# Mutating a minibinder against an ABC transporter ATPase component

The target is the ATPase component of an ABC-type nitrate/sulfonate/bicarbonate transport system from the Terrabacteria group.

Target sequence: MSKILEVNNLSKNYQTINGEVIAIDNITFSLDNQEFLCIVGSSGCGKSTLLNILAGIDSKTKGDIKIKDGLKIGYMLQEDALFPWLNILDNACLGLDIAHKKTKENVSFVKDLLIKYGLKDFLDKYPYELSGGMRQRVALIRTLALKPDILMLDEPFSALDYVSRLKVSEDVAKIIKQEKKSVIMITHDIAEAISLADRVIVLSKRPGKVKNIYDIDLKYLDSPLEKRNSEKFSYYYDLLWKEIDKDV

Starting binder: MKRFSPYAKSLYALVAHGFKSEKDKEIARDMIEALEEMLEKHDGDPDDRAAIEELIEELKELVK

The predicted pose of the binder on its target:
Amino acid sequence: MSKILEVNNLSKNYQTINGEVIAIDNITFSLDNQEFLCIVGSSGCGKSTLLNILAGIDSKTKGDIKIKDGLKIGYMLQEDALFPWLNILDNACLGLDIAHKKTKENVSFVKDLLIKYGLKDFLDKYPYELSGGMRQRVALIRTLALKPDILMLDEPFSALDYVSRLKVSEDVAKIIKQEKKSVIMITHDIAEAISLADRVIVLSKRPGKVKNIYDIDLKYLDSPLEKRNSEKFSYYYDLLWKEIDKDV
Amino acid sequence: MKRFSPYAKSLYALVAHGFKSEKDKEIARDMIEALEEMLEKHDGDPDDRAAIEELIEELKELVK
């Protein structure tokens, strides 16, 4: 019941002109219901490869992935990839269109999410009329439209300017908590990982292996901002920074 | 893995399916149908129309 996803001895190899390259090697971890798990590591460590495999977009070479029966995965790519020829409401409903589930009820659900999260006046607007932070919220709501149980987020804040990242991460954390989602997020930002995650997995440089897994004991605080201001924040930051710095 | 445009990858990500099964090809055919409907209704920028057409062709290659 508590474990909804299990990854056992997962590996991925690619063929290159210089022979076989191991992208990720023997990765093992699990995800609990309503847990927020972050995966961090240096650039090129295989974070996106791992997430692509978990989402079913790429194949594994070895290992097992077990998902609790009946659970659905939603995957949000690093690029928002909103269609410029669709308005915001149509972008957010795109998964419903593809799945032949664009009923009045399901469209109303998406519309309610857009209104709830501050996009009421933008349903008729187009992606170029939105800030980067607004586009990320639309992309997240688009992913939520099919009511996935597990969200997989690939560097969801990386395209945002520095000032916007804190505010948007607060908004995303609120959405995830209120919608009771389980999450795997990859990020390069240690502060984001600490402020959002219940657990942080550190991957080594390529071939990506699990270096350590850290529990972030900050659940008693309500928001990412409170966590960033907590006494324990600097402890976790130093811990994770040293772990990643040793590989670089 | 096959190289896909960000738009094609985002479409597949929405339904959380891989690209190797007959179920994946069925989903790609549904995506093509949805995009063709969008193209019929699109009366704006020729560059947007070309982008929709290119995405349709990319997905058609997948289902061959």

All structures and binding effects here are predicted, not measured, and may be mistaken.

## p.Tyr7Val, p.Lys20His and p.Met38Leu

Computed binding goes down, and this mutant cannot be placed reliably on the target. In the starting binder, Tyr7 in helix 1 rests against target Ala81, Phe83 and Pro84, Met38 in helix 2 meets target Leu86, and loop residue Lys20 has no lasting contact. Valine may be too small to replace the aromatic ring, though any of the mutations could be responsible.

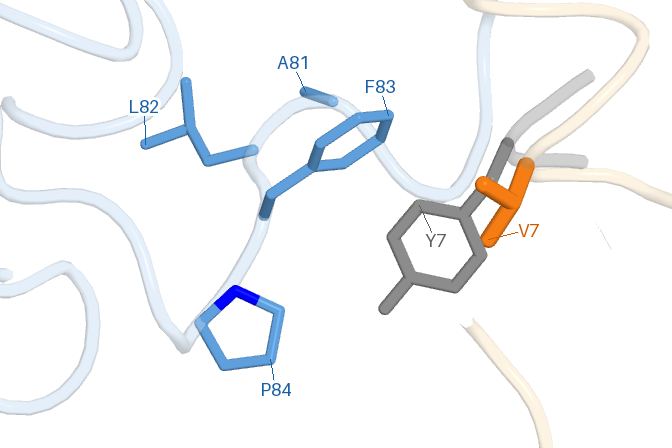
The p.Tyr7Val site beside target Ala81, Phe83 and Pro84, with the old side chain gray, the new one orange and target residues blue. Throughout, dashed lines are the polar contacts of just the one model drawn; only those that persist from model to model count as bonds in the text.

## p.Tyr7Trp, p.Ala34Val, p.Glu37Arg and p.Met38His

Predicted binding is greatly improved, making this the best design so far. The broader ring of Trp7 keeps the tyrosine's partners and adds target Trp85. In helix 2, two previously unengaged positions join in: Val34 lies against target Asp97 and Ile98, and Arg37 forms a salt bridge with Asp97, which glutamate would tend to repel. His38 retains target Leu86 while touching and hydrogen-bonding to Trp85. All four plausibly help, but their shares cannot be separated.

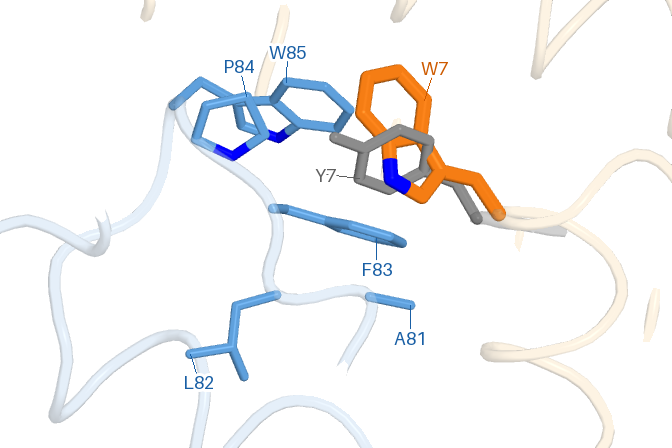
The p.Tyr7Trp site with target Ala81, Phe83, Pro84 and Trp85.

## p.Ala13Ser, p.Val34Phe, p.Arg37His and p.Leu55Val

Computed binding goes down sharply, leaving no trustworthy pose. Before mutation, Ala13 in helix 1 sits against target Tyr75 and Leu77, and Leu55 in helix 3 grazes target Phe83. Phenylalanine may crowd the space that Val34 fills, while the shorter, mostly neutral His37 is unlikely to preserve the salt bridge to target Asp97.

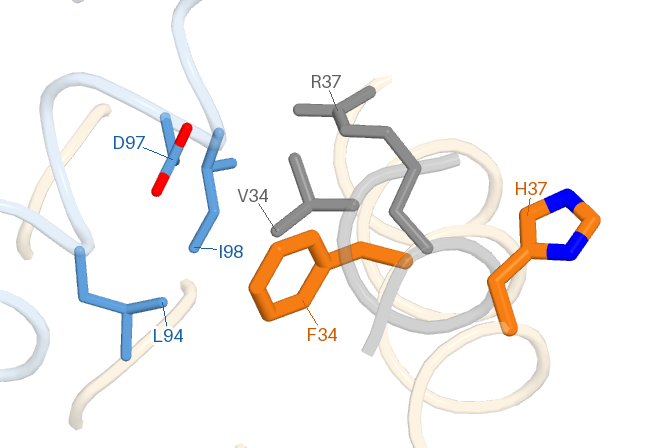
The p.Val34Phe and p.Arg37His sites near target Leu94, Asp97 and Ile98.

## p.Phe4Leu and p.Phe19Gly

Predicted binding is improved, and both loop mutations are carried forward. Leu4 only brushes target Ile57, where the phenylalanine made firmer contact. Phe19 grazed target Gly56, and Gly19 stays lightly in touch with Ala55 and Gly56. These contacts do not explain the gain, although glycine may let the loop settle more easily.

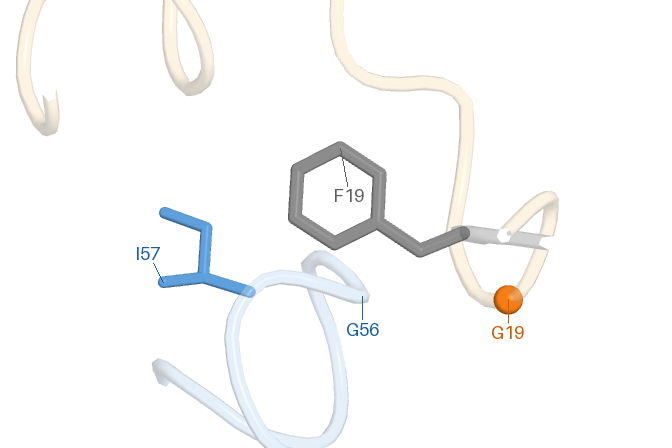
The p.Phe19Gly site next to target Gly56 and Ile57.

## p.Ala16Pro, p.Gly18Asp and p.Asp45Ser

Computed binding goes up, so this mutant becomes the best design so far. All three positions lie in loops. Pro16 trades alanine's faint contacts with target Ala55 and Ile73 for one with Leu146. Asp18 gives up glycine's light touch on target Leu54 to Gly56, and position 45 remains unengaged. Proline may stiffen the loop usefully, but the contacts offer no clear explanation.

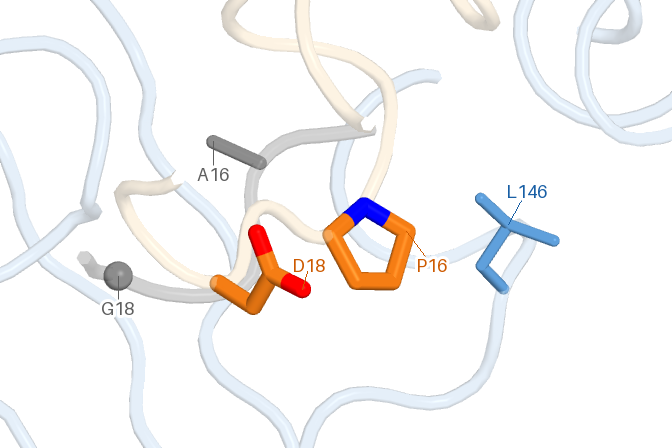
The p.Gly18Asp and p.Ala16Pro sites with target Leu146, the old binder laid onto the new pose.

## p.Val15Arg and p.Asp30Asn

With this pair, predicted binding is reduced. Loop residue Val15 nestles against target Gly95, Ile98 and Leu146, whereas Arg15 instead hydrogen-bonds to the backbone of Ala55 and Gly56. In helix 2, Asn30 still touches target His100 but swaps aspartate's hydrogen bond with it for one to the Ile98 backbone. The new polar contacts probably fail to repay the lost hydrophobic packing.

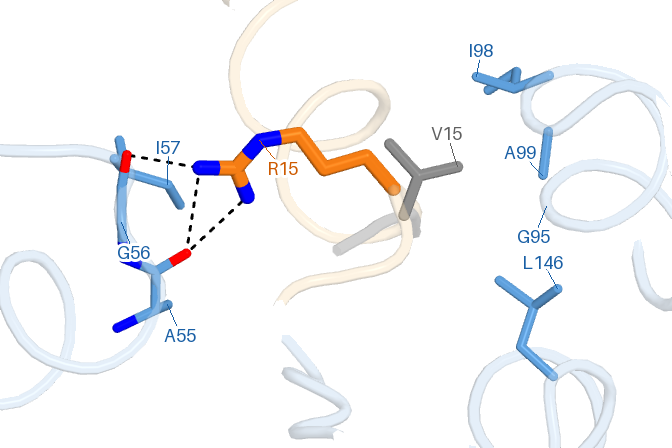
The p.Val15Arg site among target Ala55, Gly56, Gly95, Ile98 and Leu146.

## p.Lys9Arg, p.Val15Leu, p.His42Asp and p.Asp48Ser

Computed binding goes down. In helix 1, Arg9 exchanges lysine's contact with target Leu77 for a salt bridge to Glu79. Leu15 keeps target Ile98 but loses Gly95 and Leu146, suggesting that shape matters here as well as hydrophobicity. Loop residue Asp42 loses histidine's slight contact with target Trp85, while Ser48 in helix 3 still touches that ring.

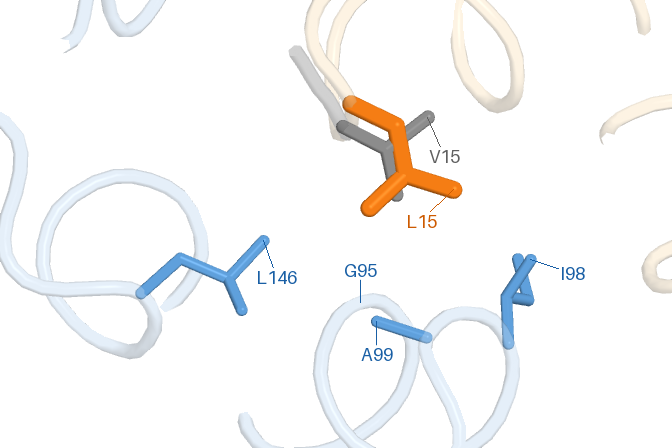
The p.Val15Leu site facing target Gly95, Ile98 and Leu146.

## p.Ala13Val and p.Glu33Ala

Predicted binding is essentially unchanged, and neither mutation is kept. Val13 adds target Ile57 to alanine's partners, Tyr75 and Leu77, while Ala33 in helix 2 drops a marginal contact with target His100. Either both effects are small or they cancel.

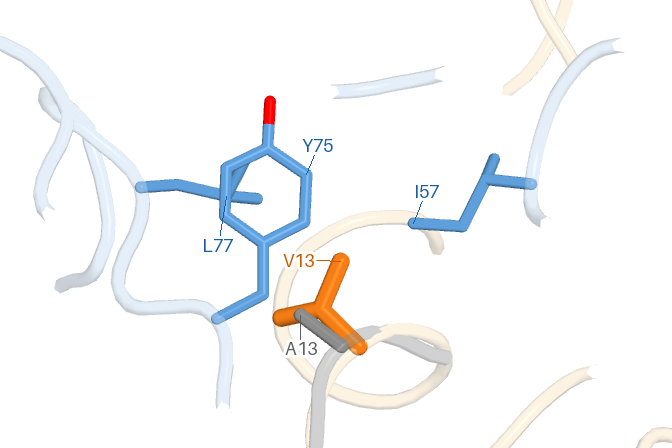
The p.Ala13Val site with target Ile57, Tyr75 and Leu77.

## p.Val34Ala and p.Leu55Phe

Here computed binding goes down. The smaller Ala34 reaches target Ile98 but no longer Asp97, and Phe55 loses leucine's light contact with target Phe83. Helix 1 also changes partners, gaining target Glu79 and Ala81 contacts while Trp7 leaves Pro84 and Leu11 leaves Leu94. Altered packing between the binder's helices may therefore contribute.

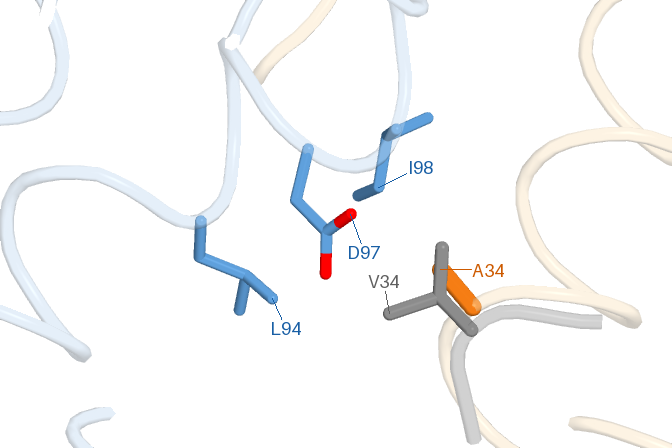
The p.Val34Ala site near target Leu94, Asp97 and Ile98.

## p.Lys9Val, p.Val15Asn and p.Val34Ser

Predicted binding is greatly reduced, and the binder shifts on the target. Val9 moves from target Leu77 to Ile57 and Tyr75, Asn15 abandons valine's hydrophobic patch for Ile67, and Ser34 keeps only Ile98. Binder Trp7 and Leu11 lose target Pro84 and Phe83, respectively. Replacing two interface valines with polar residues plausibly loosens the original fit.

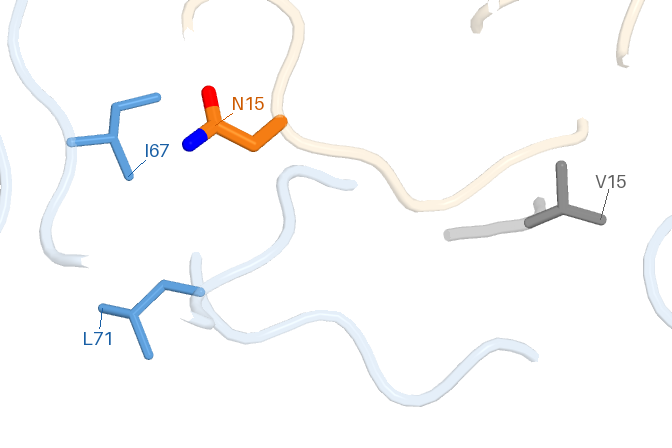
The p.Val15Asn site with target Ile67 and Leu71, the old binder laid onto the new pose.

## p.His17Gly, p.Ile27Leu and p.Met31Ile

Computed binding goes up, and all three mutations enter the best design so far. His17 leans on target Gly56 and Ile57, whereas Gly17 makes a backbone-to-backbone hydrogen bond with strand residue Ile73. Removing the side chain may let the loop approach more closely: binder Pro16 now rests on target Leu146 and Pro148, and Lys23 bonds to the Ala55 backbone. In helix 2, Leu27 newly brushes target Ile98, and Ile31 preserves methionine's contact with it.

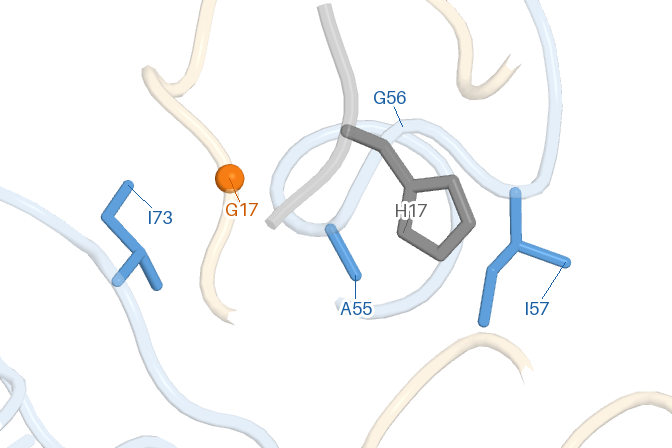
The p.His17Gly site with target Ala55, Gly56, Ile57 and Ile73.

## p.Ala13Gln, p.Leu14Val, p.Glu22Gln and p.Val34Ile

Predicted binding is severely reduced, with no dependable pose to inspect. Before mutation, Leu14 in helix 1 reaches target Leu94, Gly95 and Arg142, and loop residue Glu22 hydrogen-bonds to the target Ser59 backbone. Valine may fall short at position 14, while the larger Gln13 and Ile34 could crowd target Tyr75 and Ile98. No single cause is isolated.

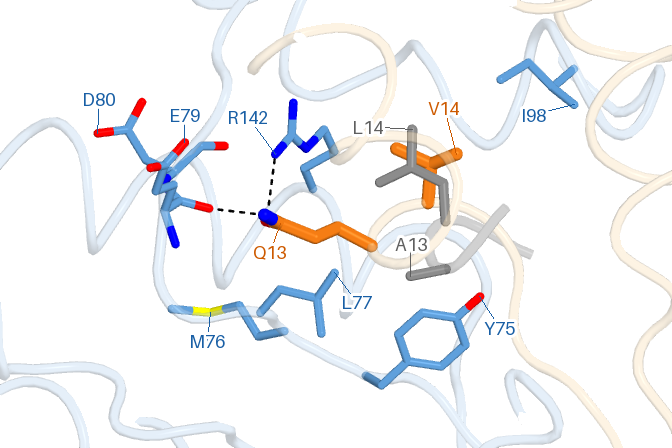
The p.Leu14Val and p.Ala13Gln sites near target Tyr75, Leu77, Ile98 and Arg142.

## p.Asp18Asn, p.Gly19Phe and p.Asp30Ser

For this mutant, computed binding goes down. Asn18 loses aspartate's faint contacts around target Lys72, and Phe19 settles on Gly56 and Ile57, away from glycine's neighbours Leu54, Ile65 and Ile73. Ser30 still hydrogen-bonds to target His100 and adds the Ile98 backbone. Binder Lys23, however, loses its bonds to target Ala55 and Gly56, suggesting that the restored ring displaces the loop.

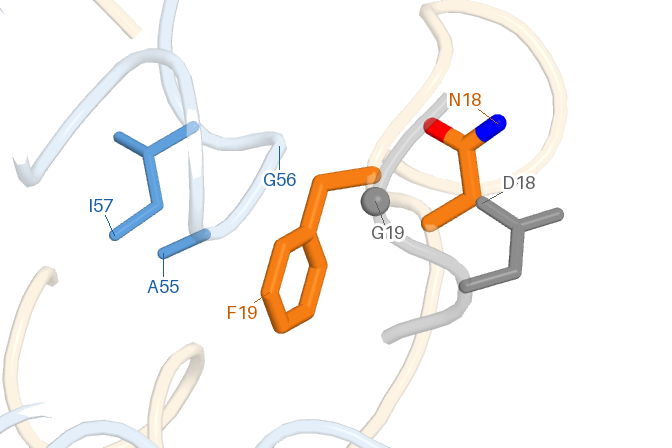
The p.Gly19Phe and p.Asp18Asn sites near target Ala55, Gly56 and Ile57, the old binder laid onto the new pose.

## p.Leu35Val and p.Leu55Tyr

Predicted binding is reduced. Leu35 in helix 2 skims target Trp85 and Leu55 lies against it, but neither replacement holds a contact. Binder His38 and Asp48 also let go of Trp85, with His38 bonding to target Asp97 instead. The leucines probably help shape the pocket that receives this ring.

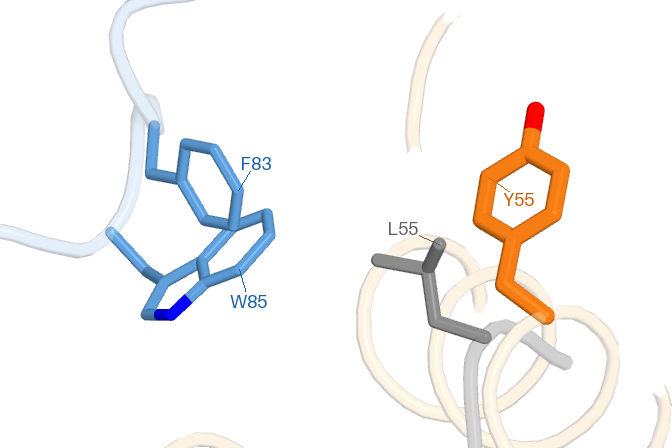
The p.Leu55Tyr site with target Phe83 and Trp85.

## p.Lys9His, p.Ala13Gly, p.Pro16Ile and p.Glu22Arg

Computed binding goes down. His9 keeps target Leu77 and adds Ile57 and a hydrogen bond to Asn52, while Gly13 weakens the contact with Tyr75. Ile16 leaves proline's partners, target Leu146 and Pro148, for Gly56 and Ile57, and Arg22 loses the Ser59 bond. Binder Asp18 gains salt bridges to target Lys72 and Lys101, but Lys23 loses its hydrogen bonds. The loop appears to adopt a less favorable arrangement.

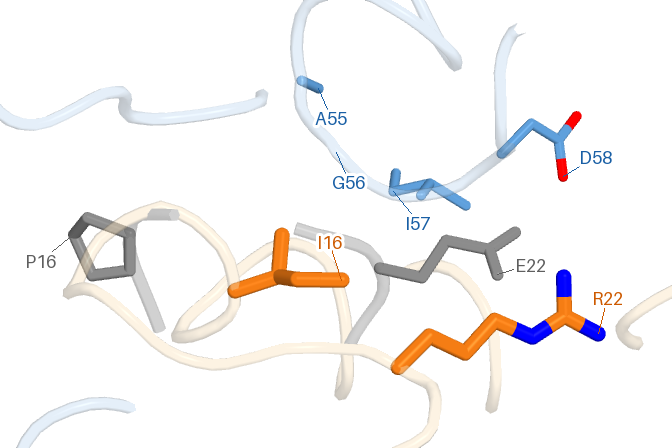
The p.Pro16Ile and p.Glu22Arg sites along target Ala55 to Asp58, the old binder laid onto the new pose.

## p.Ser10Asp, p.Val34Thr and p.Ala51Pro

Predicted binding is reduced. Ser10 in helix 1 lightly touches several target residues, including Asp80, which could repel an aspartate; Asp10 rests on Leu77. Thr34 keeps valine's partners but is more polar. Pro51 loses alanine's slight contact with target Trp85 and may distort helix 3, and binder His38 switches its hydrogen bond from Trp85 to target Asp97.

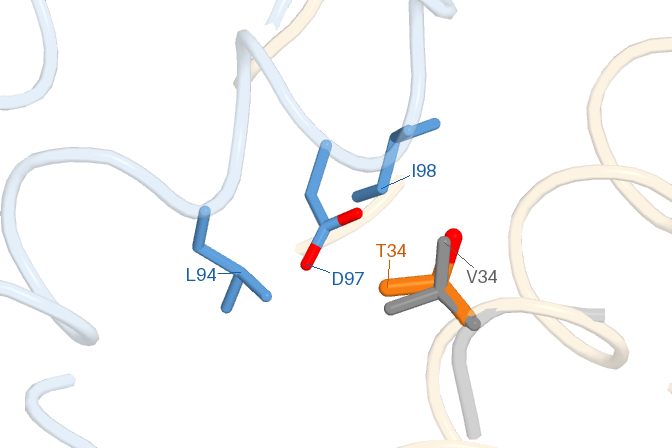
The p.Val34Thr site beside target Leu94, Asp97 and Ile98.

## What the predictions favor

The best design overall is the mutant that introduces p.His17Gly, p.Ile27Leu and p.Met31Ile. It also carries p.Phe4Leu, p.Tyr7Trp, p.Ala16Pro, p.Gly18Asp, p.Phe19Gly, p.Ala34Val, p.Glu37Arg, p.Met38His and p.Asp45Ser. Its predicted binding is greatly improved over the start, and its interface is modelled with confidence.

Final binder: MKRLSPWAKSLYALVPGDGKSEKDKELARDIIEVLERHLEKHDGSPDDRAAIEELIEELKELVK

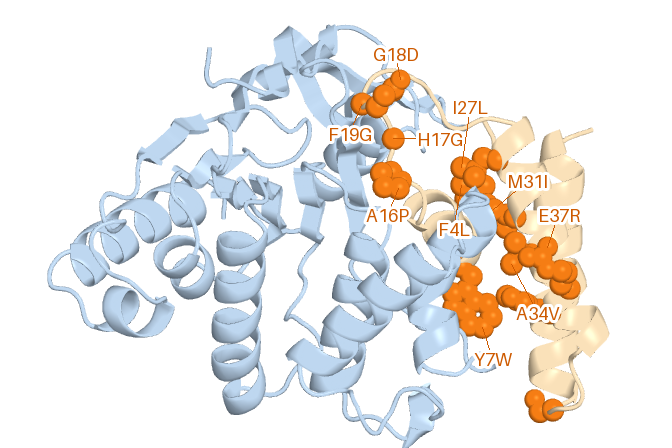
The final complex, with the target pale blue, the binder pale orange and side chains that differ from the start as orange spheres.

Because mutations always come in groups, individual preferences remain inferences. Around target Phe83 to Leu86, the predictions favor a large aromatic at binder position 7, hydrogen-bonding His38, and leucines at 11 and 55. The target helix bearing Leu94 and Ile98 suits aliphatic side chains of the right size: Leu14, Val15, Ile31 and Val34. Beside them, binder Arg37 pairs with target Asp97, and Asp30 with His100.

In the binder's loop, Pro16 and glycines at 17 and 19 are favored, apparently letting Gly17, Glu22 and Lys23 bond to the target's backbone.

The predictions argue against polar replacements at binder positions 15 and 34, resizing Val34, bulky residues at 17 and 19, and aromatics at 55. New salt bridges or hydrogen bonds do not raise computed binding in the mutants that give up hydrophobic packing at position 15 or 16.